Mutations in a minibinder against a putative zinc protease

The target is a putative ATP-dependent zinc protease domain-containing protein from Erythrobacteraceae.

Target sequence: MDKESAQPLAKAGSNPLATVGWREKVDLPELGLKSVPAKIDSGARTSSLHAIIIDQFARDGENFVRFAVDFGDQHVRQVCEAVHVDWRGITSSNGKTQRRMIIKTPLKIGTLTFRAEISLADRSDMKFPMLIGRSSLRRRFVVDSGHSWLQTPGMQPAVGHKP

Starting binder sequence: MTPEEFAESLRKKGLLDEEMFEIVKKMKEVLKSKRPDEAKMLELIRQFNKAASEVDDTRNFKLLFALASMFYRQVESQ

The two are predicted to dock like this:
């Protein structure tokens, strides 16, 4: 593959990234999770998903984790399985490091689907069980902090108030 | 091996701090019921895994997750 091909230079402003609001609803199609409320957090490197880890197992030489997602509104608890790719220490802004399991699975935001690394975390903010971090945003999205739902099908973008 | 026996083994090795041990006691209480409350057990393993995530050693972290899994499986098999 030609990495240094002289691709035509895009003019400034002619190569736009898609725009996400400060919050969206996203899909995790291989986990069967649709319309997951997500906060966009460019201050975090790795995306995270609220989950309760149930089990770890190997199948055909691959490592898997089984986990429950329950977004705190008395929905039926959904049990998911995903490829487990790493055990990683993740240090939060308060300096505290936690060991987390990292999964890799497709993440769909708007029309764009890509395989994302996602840490399984115990999130206290049940309004947003998912954070979307820089590794998912880089080279894909810019963030409009003044709007919501710019990449959420079926939701109207937040409209500025008119007097 | 029962989850209670495994917990005792880990305690003897110094792998259960006081917070984790207190959660294990609560998990044992859930198992005493003739029909253990699965939702309560899931909440307890959430608390346990959160405490376990702060250990320094990935091998110990894996053992602690295994313990929580064993407790949950006792309830889940309905």
């Amino acid at each position: 593959m030609d990495k240094e091909s002289a691709q035509p230079l895009a003019k400034a402003g002619s190569n736009p990234l898609a725009t996400v609001g400060w919050r969206e609803k996203v899909d995790l199609p291989e986990l069967g999770l649709k319309s997951v409320p997500a906060k966009i957090d460019s201050g975090a490197r790795t995306s995270s998903l609220h989950a309760i880890i149930i089990d770890q197992f190997a199948r055909d030489g691959e490592n898997f984790v089984r986990f429950a997602v329950d977004f705190g509104d008395q929905h039926v608890r959904q049990v998911c399985e995903a490829v487990h790719v790493d055990w990683r220490g993740i240090t939060s802004s308060n300096g505290k490091t936690q060991r987390r399991m990292i999964i890799k699975t497709p993440l769909k935001i708007g029309t764009l689907t890509f395989r994302a690394e996602i840490s399984l975390a115990d999130r206290s903010d049940m309004k947003f069980p998912m954070l979307i971090g820089r590794s998912s945003l880089r080279r894909r999205f810019v963030v409009d902090s003044g709007h919501s739902w710019l990449q959420t099908p079926g939701m109207q973008p937040a409209v500025g108030h008119k007097p | 091996m029962t989850p209670e026996e495994f917990a005792e083994s880990l305690r003897k090795k110094g792998l259960l701090d006081e917070e984790m041990f207190e959660i294990v006691k609560k998990m044992k209480e859930v198992l005493k019921s003739k029909r253990p409350d699965e939702a309560k057990m899931l909440e307890l393993i959430r608390q346990f895994n959160k405490a376990a995530s702060e250990v320094d050693d990935t091998r110990n972290f894996k053992l602690l997750f295994a313990l929580a899994s064993m407790f949950y499986r006792q309830v889940e098999s309905q």

All structures and binding effects described here are predicted by computation, and none has been measured.

1. With the starting binder as the parent, what comes of mutating arginine 46 to phenylalanine and glutamate 54 to glutamine, both in helix 3? Prediction: The mutant is predicted to bind more weakly. Phe46 lies against the target's His50, Ile52 and Asp122 but cannot keep arginine's salt bridge to Asp122, and Gln54 gives up the bridge to target Lys96. Binder Lys50 pairs with Asp122 instead, while binder Lys62 leaves target Trp87. The lost charge pairs may be responsible, though neither mutation can be singled out. The parent stays.

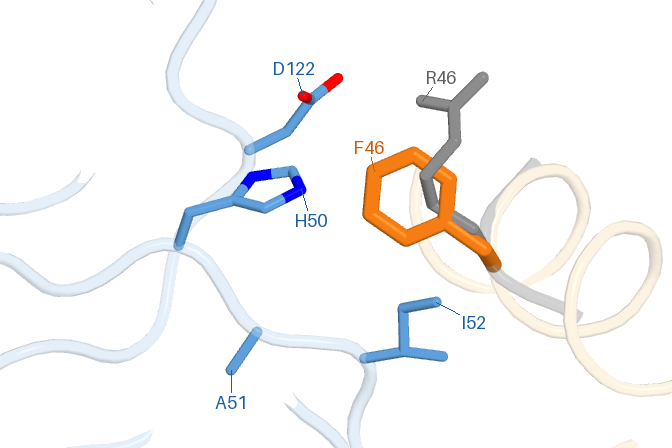
Binder arginine 46 (gray) to phenylalanine (orange), with target His50, Ala51, Ile52 and Asp122 in blue. Each close-up shows one of several predicted models, with close polar atoms joined by dashes; the discussion ignores those that don't recur across predictions.

2. What does mutating threonine 58 to glutamate do in the binder's helix 4? Prediction: This mutant is predicted to bind more tightly, and it becomes the parent. Thr58 only grazes the target's Trp87 and Arg99, whereas Glu58 rests against Arg99. A polar side chain that reaches farther than threonine probably suits this spot, even without forming a salt bridge.

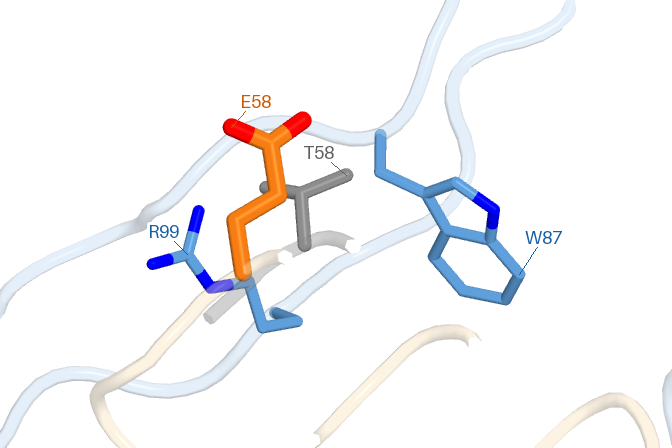
Threonine 58 to glutamate, beside target Trp87 and Arg99.

3. How does the binder respond to mutating leucine 42 to histidine, in helix 3? Prediction: It is predicted to bind much more weakly, so leucine stays. Leu42 nestles against the target's Ile52, Ile54 and Arg77. The mutant cannot be placed reliably on the target, leaving no new contacts to compare, but a polar ring is plausibly a poor partner for the hydrophobic isoleucines.

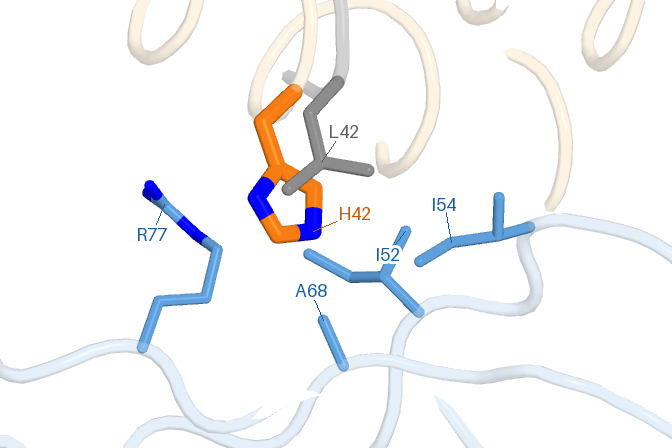
Leucine 42 to histidine, with target Ile52, Ile54, Ala68 and Arg77.

4. What about glutamate 18 to proline, in the binder's helix 2? Prediction: The mutant is predicted to bind about as tightly as the parent and is not kept. Neither residue makes a lasting contact with the target, which probably explains the indifference. Elsewhere, binder Leu42 picks up a contact with target Ala68, to no evident benefit.

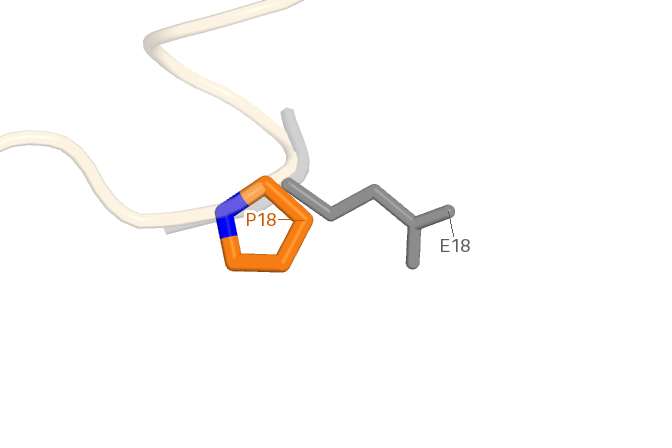
Glutamate 18 to proline, with no target residue near enough to show.

5. What follows from mutating phenylalanine 65 to histidine, in helix 4? Prediction: The binder is predicted to bind more tightly, and this mutant is the new parent. Phe65 touches the target's Ile53, Asp55, Gln56 and Trp87, while His65 settles against Ile53 and Met101. Binder Ser53 now meets target Gln98, and binder Glu54 hydrogen-bonds to it. Binder Leu42 trades target Ile54 for Ala68, and binder Glu58 leaves target Arg99. The smaller, more polar ring may let the helices seat more comfortably.

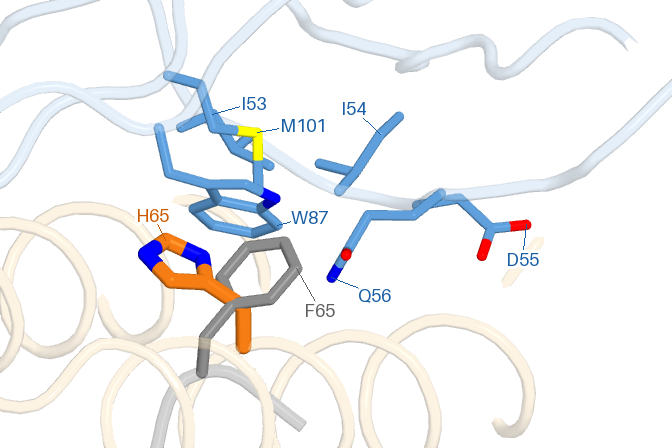
Phenylalanine 65 to histidine, among target Ile53, Asp55, Gln56, Trp87 and Met101.

6. One turn along the same helix, what is the effect of serine 69 to isoleucine? Prediction: This mutant is predicted to bind much more weakly and is dropped. The Ser69 hydroxyl hydrogen-bonds to the backbone of target Ile54. Isoleucine touches the target's Ile54, Asp55 and Gln56 but has no hydroxyl to offer. Its bulk may also push the helices away, since binder Asn49 loses its hydrogen bond to target Ile53 and binder Glu76 its salt bridge to target Arg66.

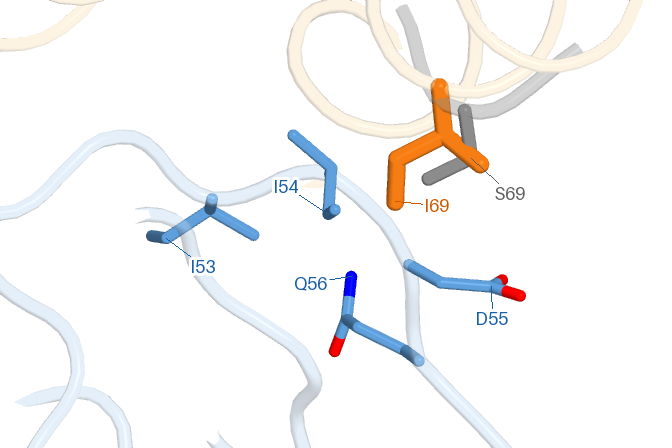
Serine 69 to isoleucine, alongside target Ile53, Ile54, Asp55 and Gln56.

7. How does glutamate 76 to aspartate, also in helix 4, affect the binder? Prediction: It is predicted to bind much more weakly, and the parent stands. Glu76 forms a salt bridge with target Arg66, but Asp76 holds no steady contact. The hydrogen bond from binder Glu54 to target Gln98 also goes. Aspartate has the same charge but is one carbon shorter, so reach appears to be the problem.

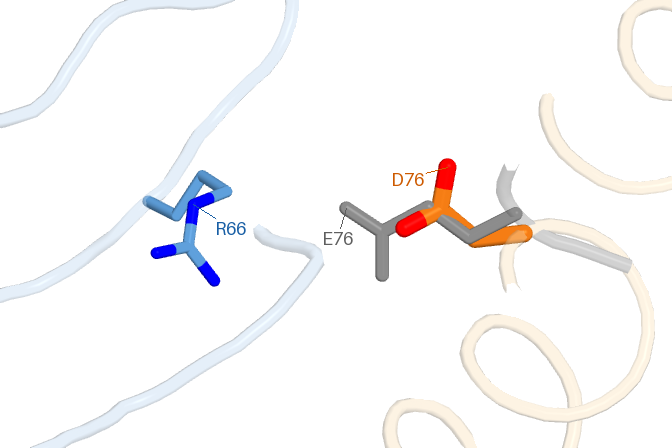
Glutamate 76 to aspartate, with target Arg66.

8. What happens on mutating isoleucine 45 to leucine in helix 3, together with aspartate 56 to glutamate in the following loop? Prediction: The double mutant is predicted to bind more tightly, and both mutations pass into the parent. Ile45 touches target Ile52, while Leu45 spans Ile52 and Ile54. At binder position 56, a salt bridge to target Arg99 gives way to a hydrogen bond from the binder's backbone. Binder Arg46 also gains a hydrogen bond to target Ser124. Fuller hydrophobic coverage is a plausible cause, but neither mutation is tested alone.

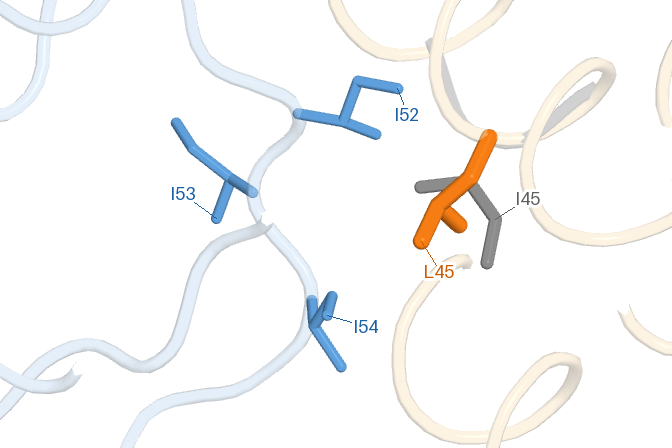
Isoleucine 45 to leucine, next to target Ile52, Ile53 and Ile54.

9. What does lysine 62 to leucine do in the binder's helix 4? Prediction: With leucine, the binder is predicted to bind more weakly, so lysine is retained. Lys62 lies against target Trp87, whereas Leu62 only brushes target Gln56. Lysine's long, flexible chain can probably drape over the indole ring in a way that shorter, branched leucine cannot.

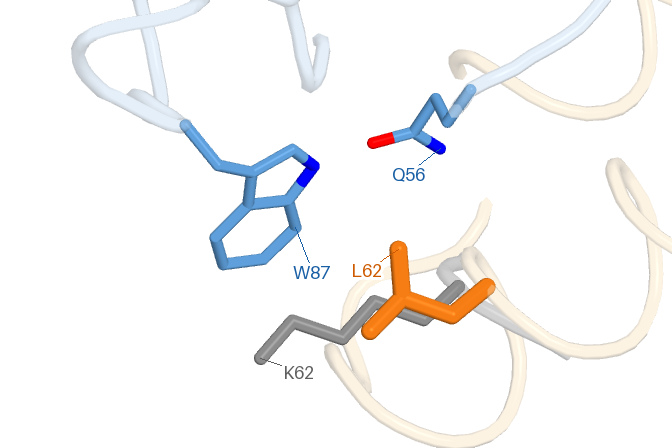
Lysine 62 to leucine, with target Gln56 and Trp87.

10. Back at binder position 58, what about glutamate 58 to asparagine? Prediction: Predicted binding is essentially unchanged, and glutamate stays. In this parent Glu58 leans on target Trp87. Asn58 hydrogen-bonds to that residue's backbone and to target Arg99, which it also rests against, while binder Arg46 loses its bond to target Ser124. The gains and losses may cancel, and a negative charge seems unnecessary here.

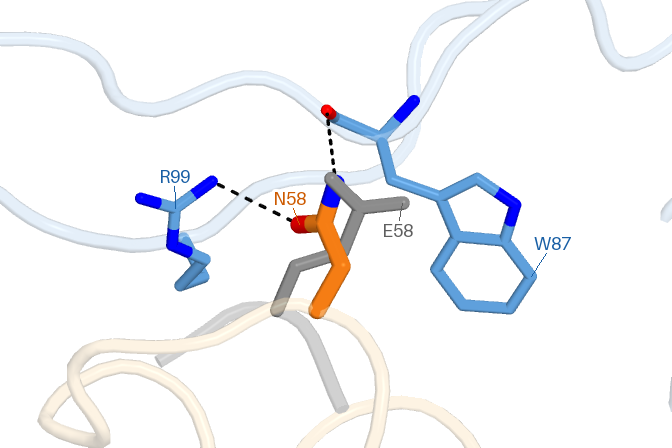
Glutamate 58 to asparagine, near target Trp87 and Arg99.

11. How does leucine 42 to histidine fare in helix 3 of the current parent? Prediction: Once again the mutant is predicted to bind much more weakly and is discarded. Leu42 contacts the target's Ile52, Ile54, Ala68 and Arg77, of which His42 keeps only Ile54 and Arg77. Binder Leu45 also slips off Ile52, and binder Arg46 and Lys50 lose target Ser124 and Asp122, respectively. Target Asp55 gains a hydrogen bond from binder Ser69 but comes close to the like charge of binder Glu76. Histidine appears to unsettle the hydrophobic patch and its surroundings.

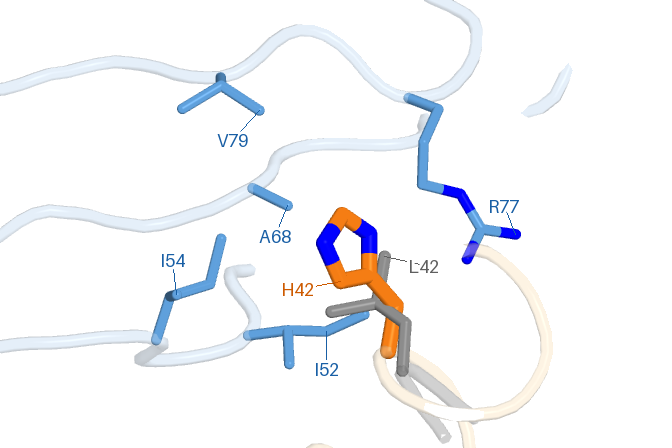
Leucine 42 to histidine, among target Ile52, Ile54, Ala68, Arg77 and Val79.

12. What results from lysine 50 to glutamate, in helix 3? Prediction: The binder is predicted to bind much more weakly, so the parent is kept. Lys50 sits against target Asp122, and Glu50 puts a negative charge beside that acid. Repulsion probably outweighs its new salt bridge to target Arg100 and hydrogen bond to target Gln98. Binder Ser53 and His65 gain contacts, but binder Arg46 and Glu54 lose hydrogen bonds, and binder Asn49 no longer presses against target Ile53.

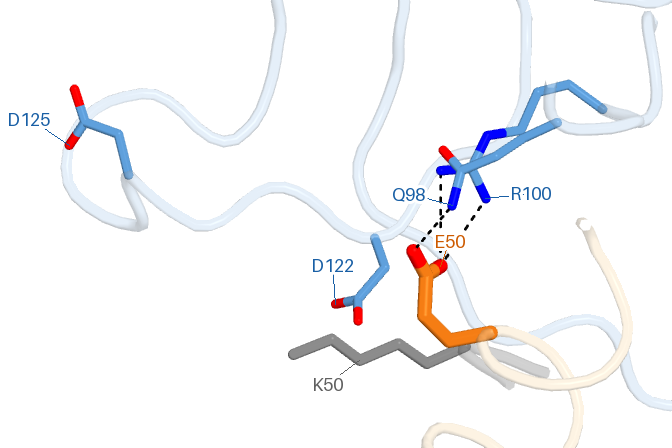
Lysine 50 to glutamate, with target Gln98, Arg100, Asp122 and Asp125.

13. What is the combined effect of alanine 39 to lysine in helix 3 and valine 55 to isoleucine in the loop? Prediction: This mutant is predicted to bind more weakly, and neither mutation is kept. Ala39 scarcely reaches target Arg77, while Lys39 presses a positive charge against it. Binder position 55 only skims target Arg99 with either side chain. Repulsion from Arg77 is the likelier cause, although the mutations are not separated.

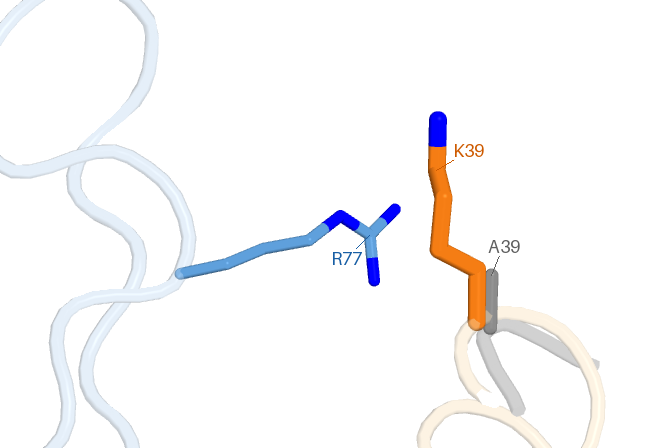
Alanine 39 to lysine, beside target Arg77.

14. How about glutamate 56 to proline in the loop, with glutamate 58 to glutamine in helix 4? Prediction: The mutant is predicted to bind about as tightly as the parent, which remains in place. Pro56 preserves the backbone hydrogen bond to target Arg99, a bond that need not depend on the side chain. Gln58 stays against target Trp87 and adds a hydrogen bond to Arg99, perhaps offset by binder Arg46 losing target Ser124.

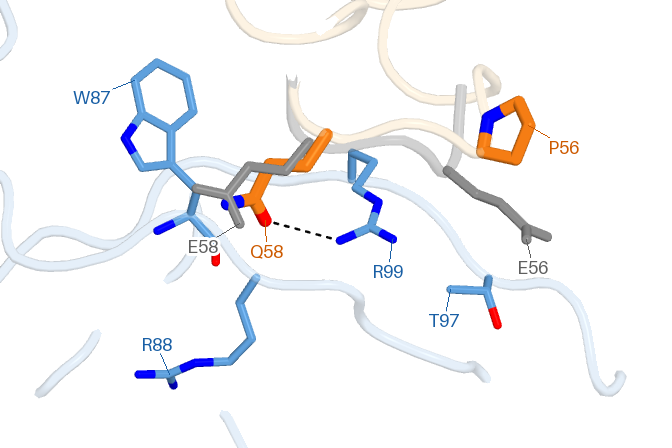
Glutamate 56 to proline and glutamate 58 to glutamine, with target Trp87, Arg88, Thr97 and Arg99.

15. What does leucine 45 to aspartate, in helix 3, do to the binder? Prediction: It is predicted to bind much more weakly, and leucine stays. Leu45 covers the target's Ile52 and Ile54, whereas no trustworthy bound arrangement emerges for the mutant. A carboxylate on that patch would presumably have to shed its water without finding a polar partner.

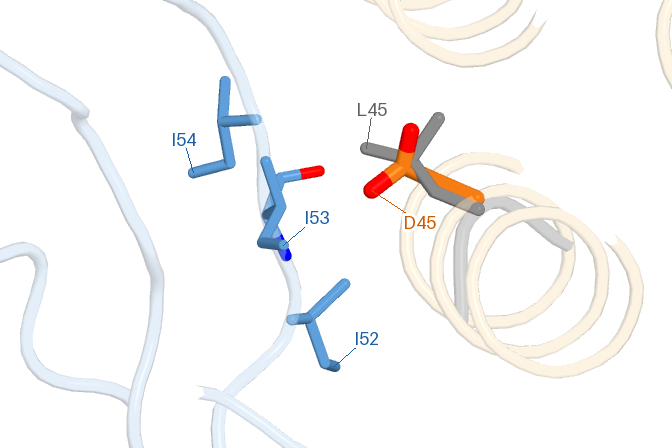
Leucine 45 to aspartate, with the mutant overlaid on the parent's pose beside target Ile52, Ile53 and Ile54.

16. What comes of asparagine 49 to methionine, in the same helix? Prediction: This mutant is predicted to bind much more weakly and is set aside. Asn49 touches target Ile53 and hydrogen-bonds to its backbone, while Met49 finds no stable contact. Binder Ser53 loses its backbone bond to target Arg99, binder Lys50 leaves target Asp122, and binder Glu58 nears the like charge of target Asp86. New hydrogen bonds from binder Val55 and His65 apparently cannot replace the anchoring amide.

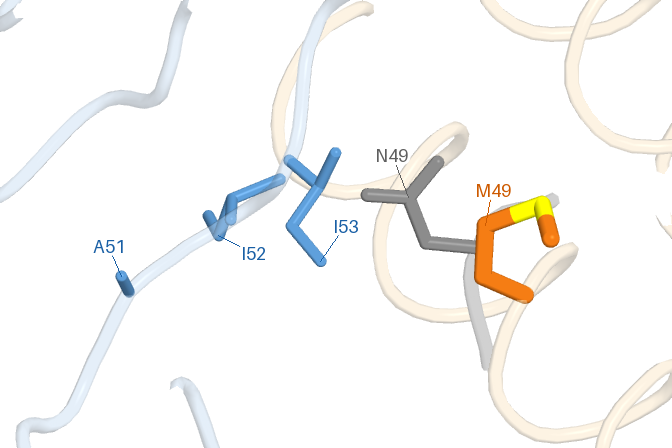
Asparagine 49 to methionine, near target Ala51, Ile52 and Ile53.

17. What does glutamate 54 to glutamine do on its own in helix 3? Prediction: The binder is predicted to bind about as tightly as before, and the parent is retained. Glu54 makes a salt bridge to target Lys96 and a hydrogen bond to target Gln98, while Gln54 merely grazes Gln98. Those interactions seem to add little. This points toward arginine 46 to phenylalanine as the costly mutation in the first mutant, though the parent differs.

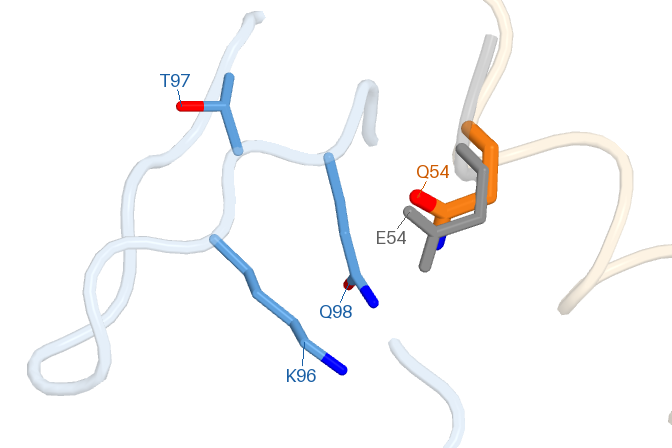
Glutamate 54 to glutamine, with target Lys96, Thr97 and Gln98.

The best design overall is mutant 8, which is predicted to bind much more tightly than the starting binder, with a confidently modelled interface. It carries isoleucine 45 to leucine, aspartate 56 to glutamate, threonine 58 to glutamate and phenylalanine 65 to histidine.

Final binder sequence: MTPEEFAESLRKKGLLDEEMFEIVKKMKEVLKSKRPDEAKMLELLRQFNKAASEVEDERNFKLLHALASMFYRQVESQ

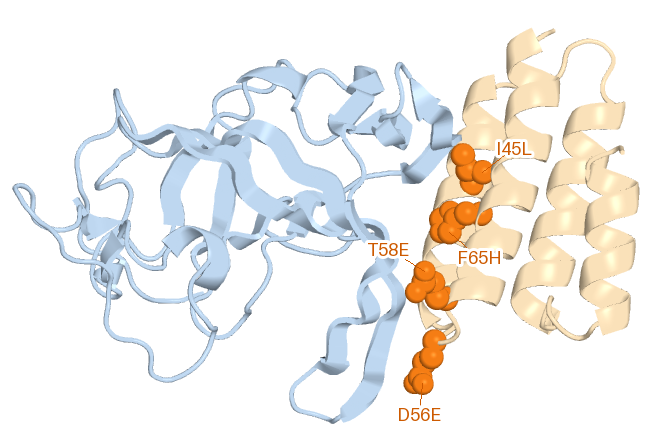
The whole final complex, with the target in pale blue, the binder in pale orange and side chains that differ from the start as orange spheres.

What does this target want from a binder? The predictions favor helices 3 and 4 lying over the target strand from Ile52 to Gln56. Leucines at binder positions 42 and 45 cover target Ile52 and Ile54, while the small polar side chains of binder Asn49 and Ser69 hydrogen-bond to the strand's backbone. Histidine is favored over phenylalanine at binder position 65.

Around this core, the predictions favor binder Arg46 and Lys50 near target Asp122, a glutamate at 76 long enough to reach target Arg66, and binder Lys62 against target Trp87. Binder position 58 accepts glutamate, asparagine or glutamine, and positions 54 and 56 show some tolerance. Binder Phe61, Tyr72 and Arg73 also line the modelled interface, but their importance is untested.

The predictions argue against polar or charged residues at binder positions 42 and 45, hydrophobic replacements at 49 and 69, shorter side chains at 62 and 76, an acid beside target Asp122 and, less certainly, a positive charge beside target Arg77.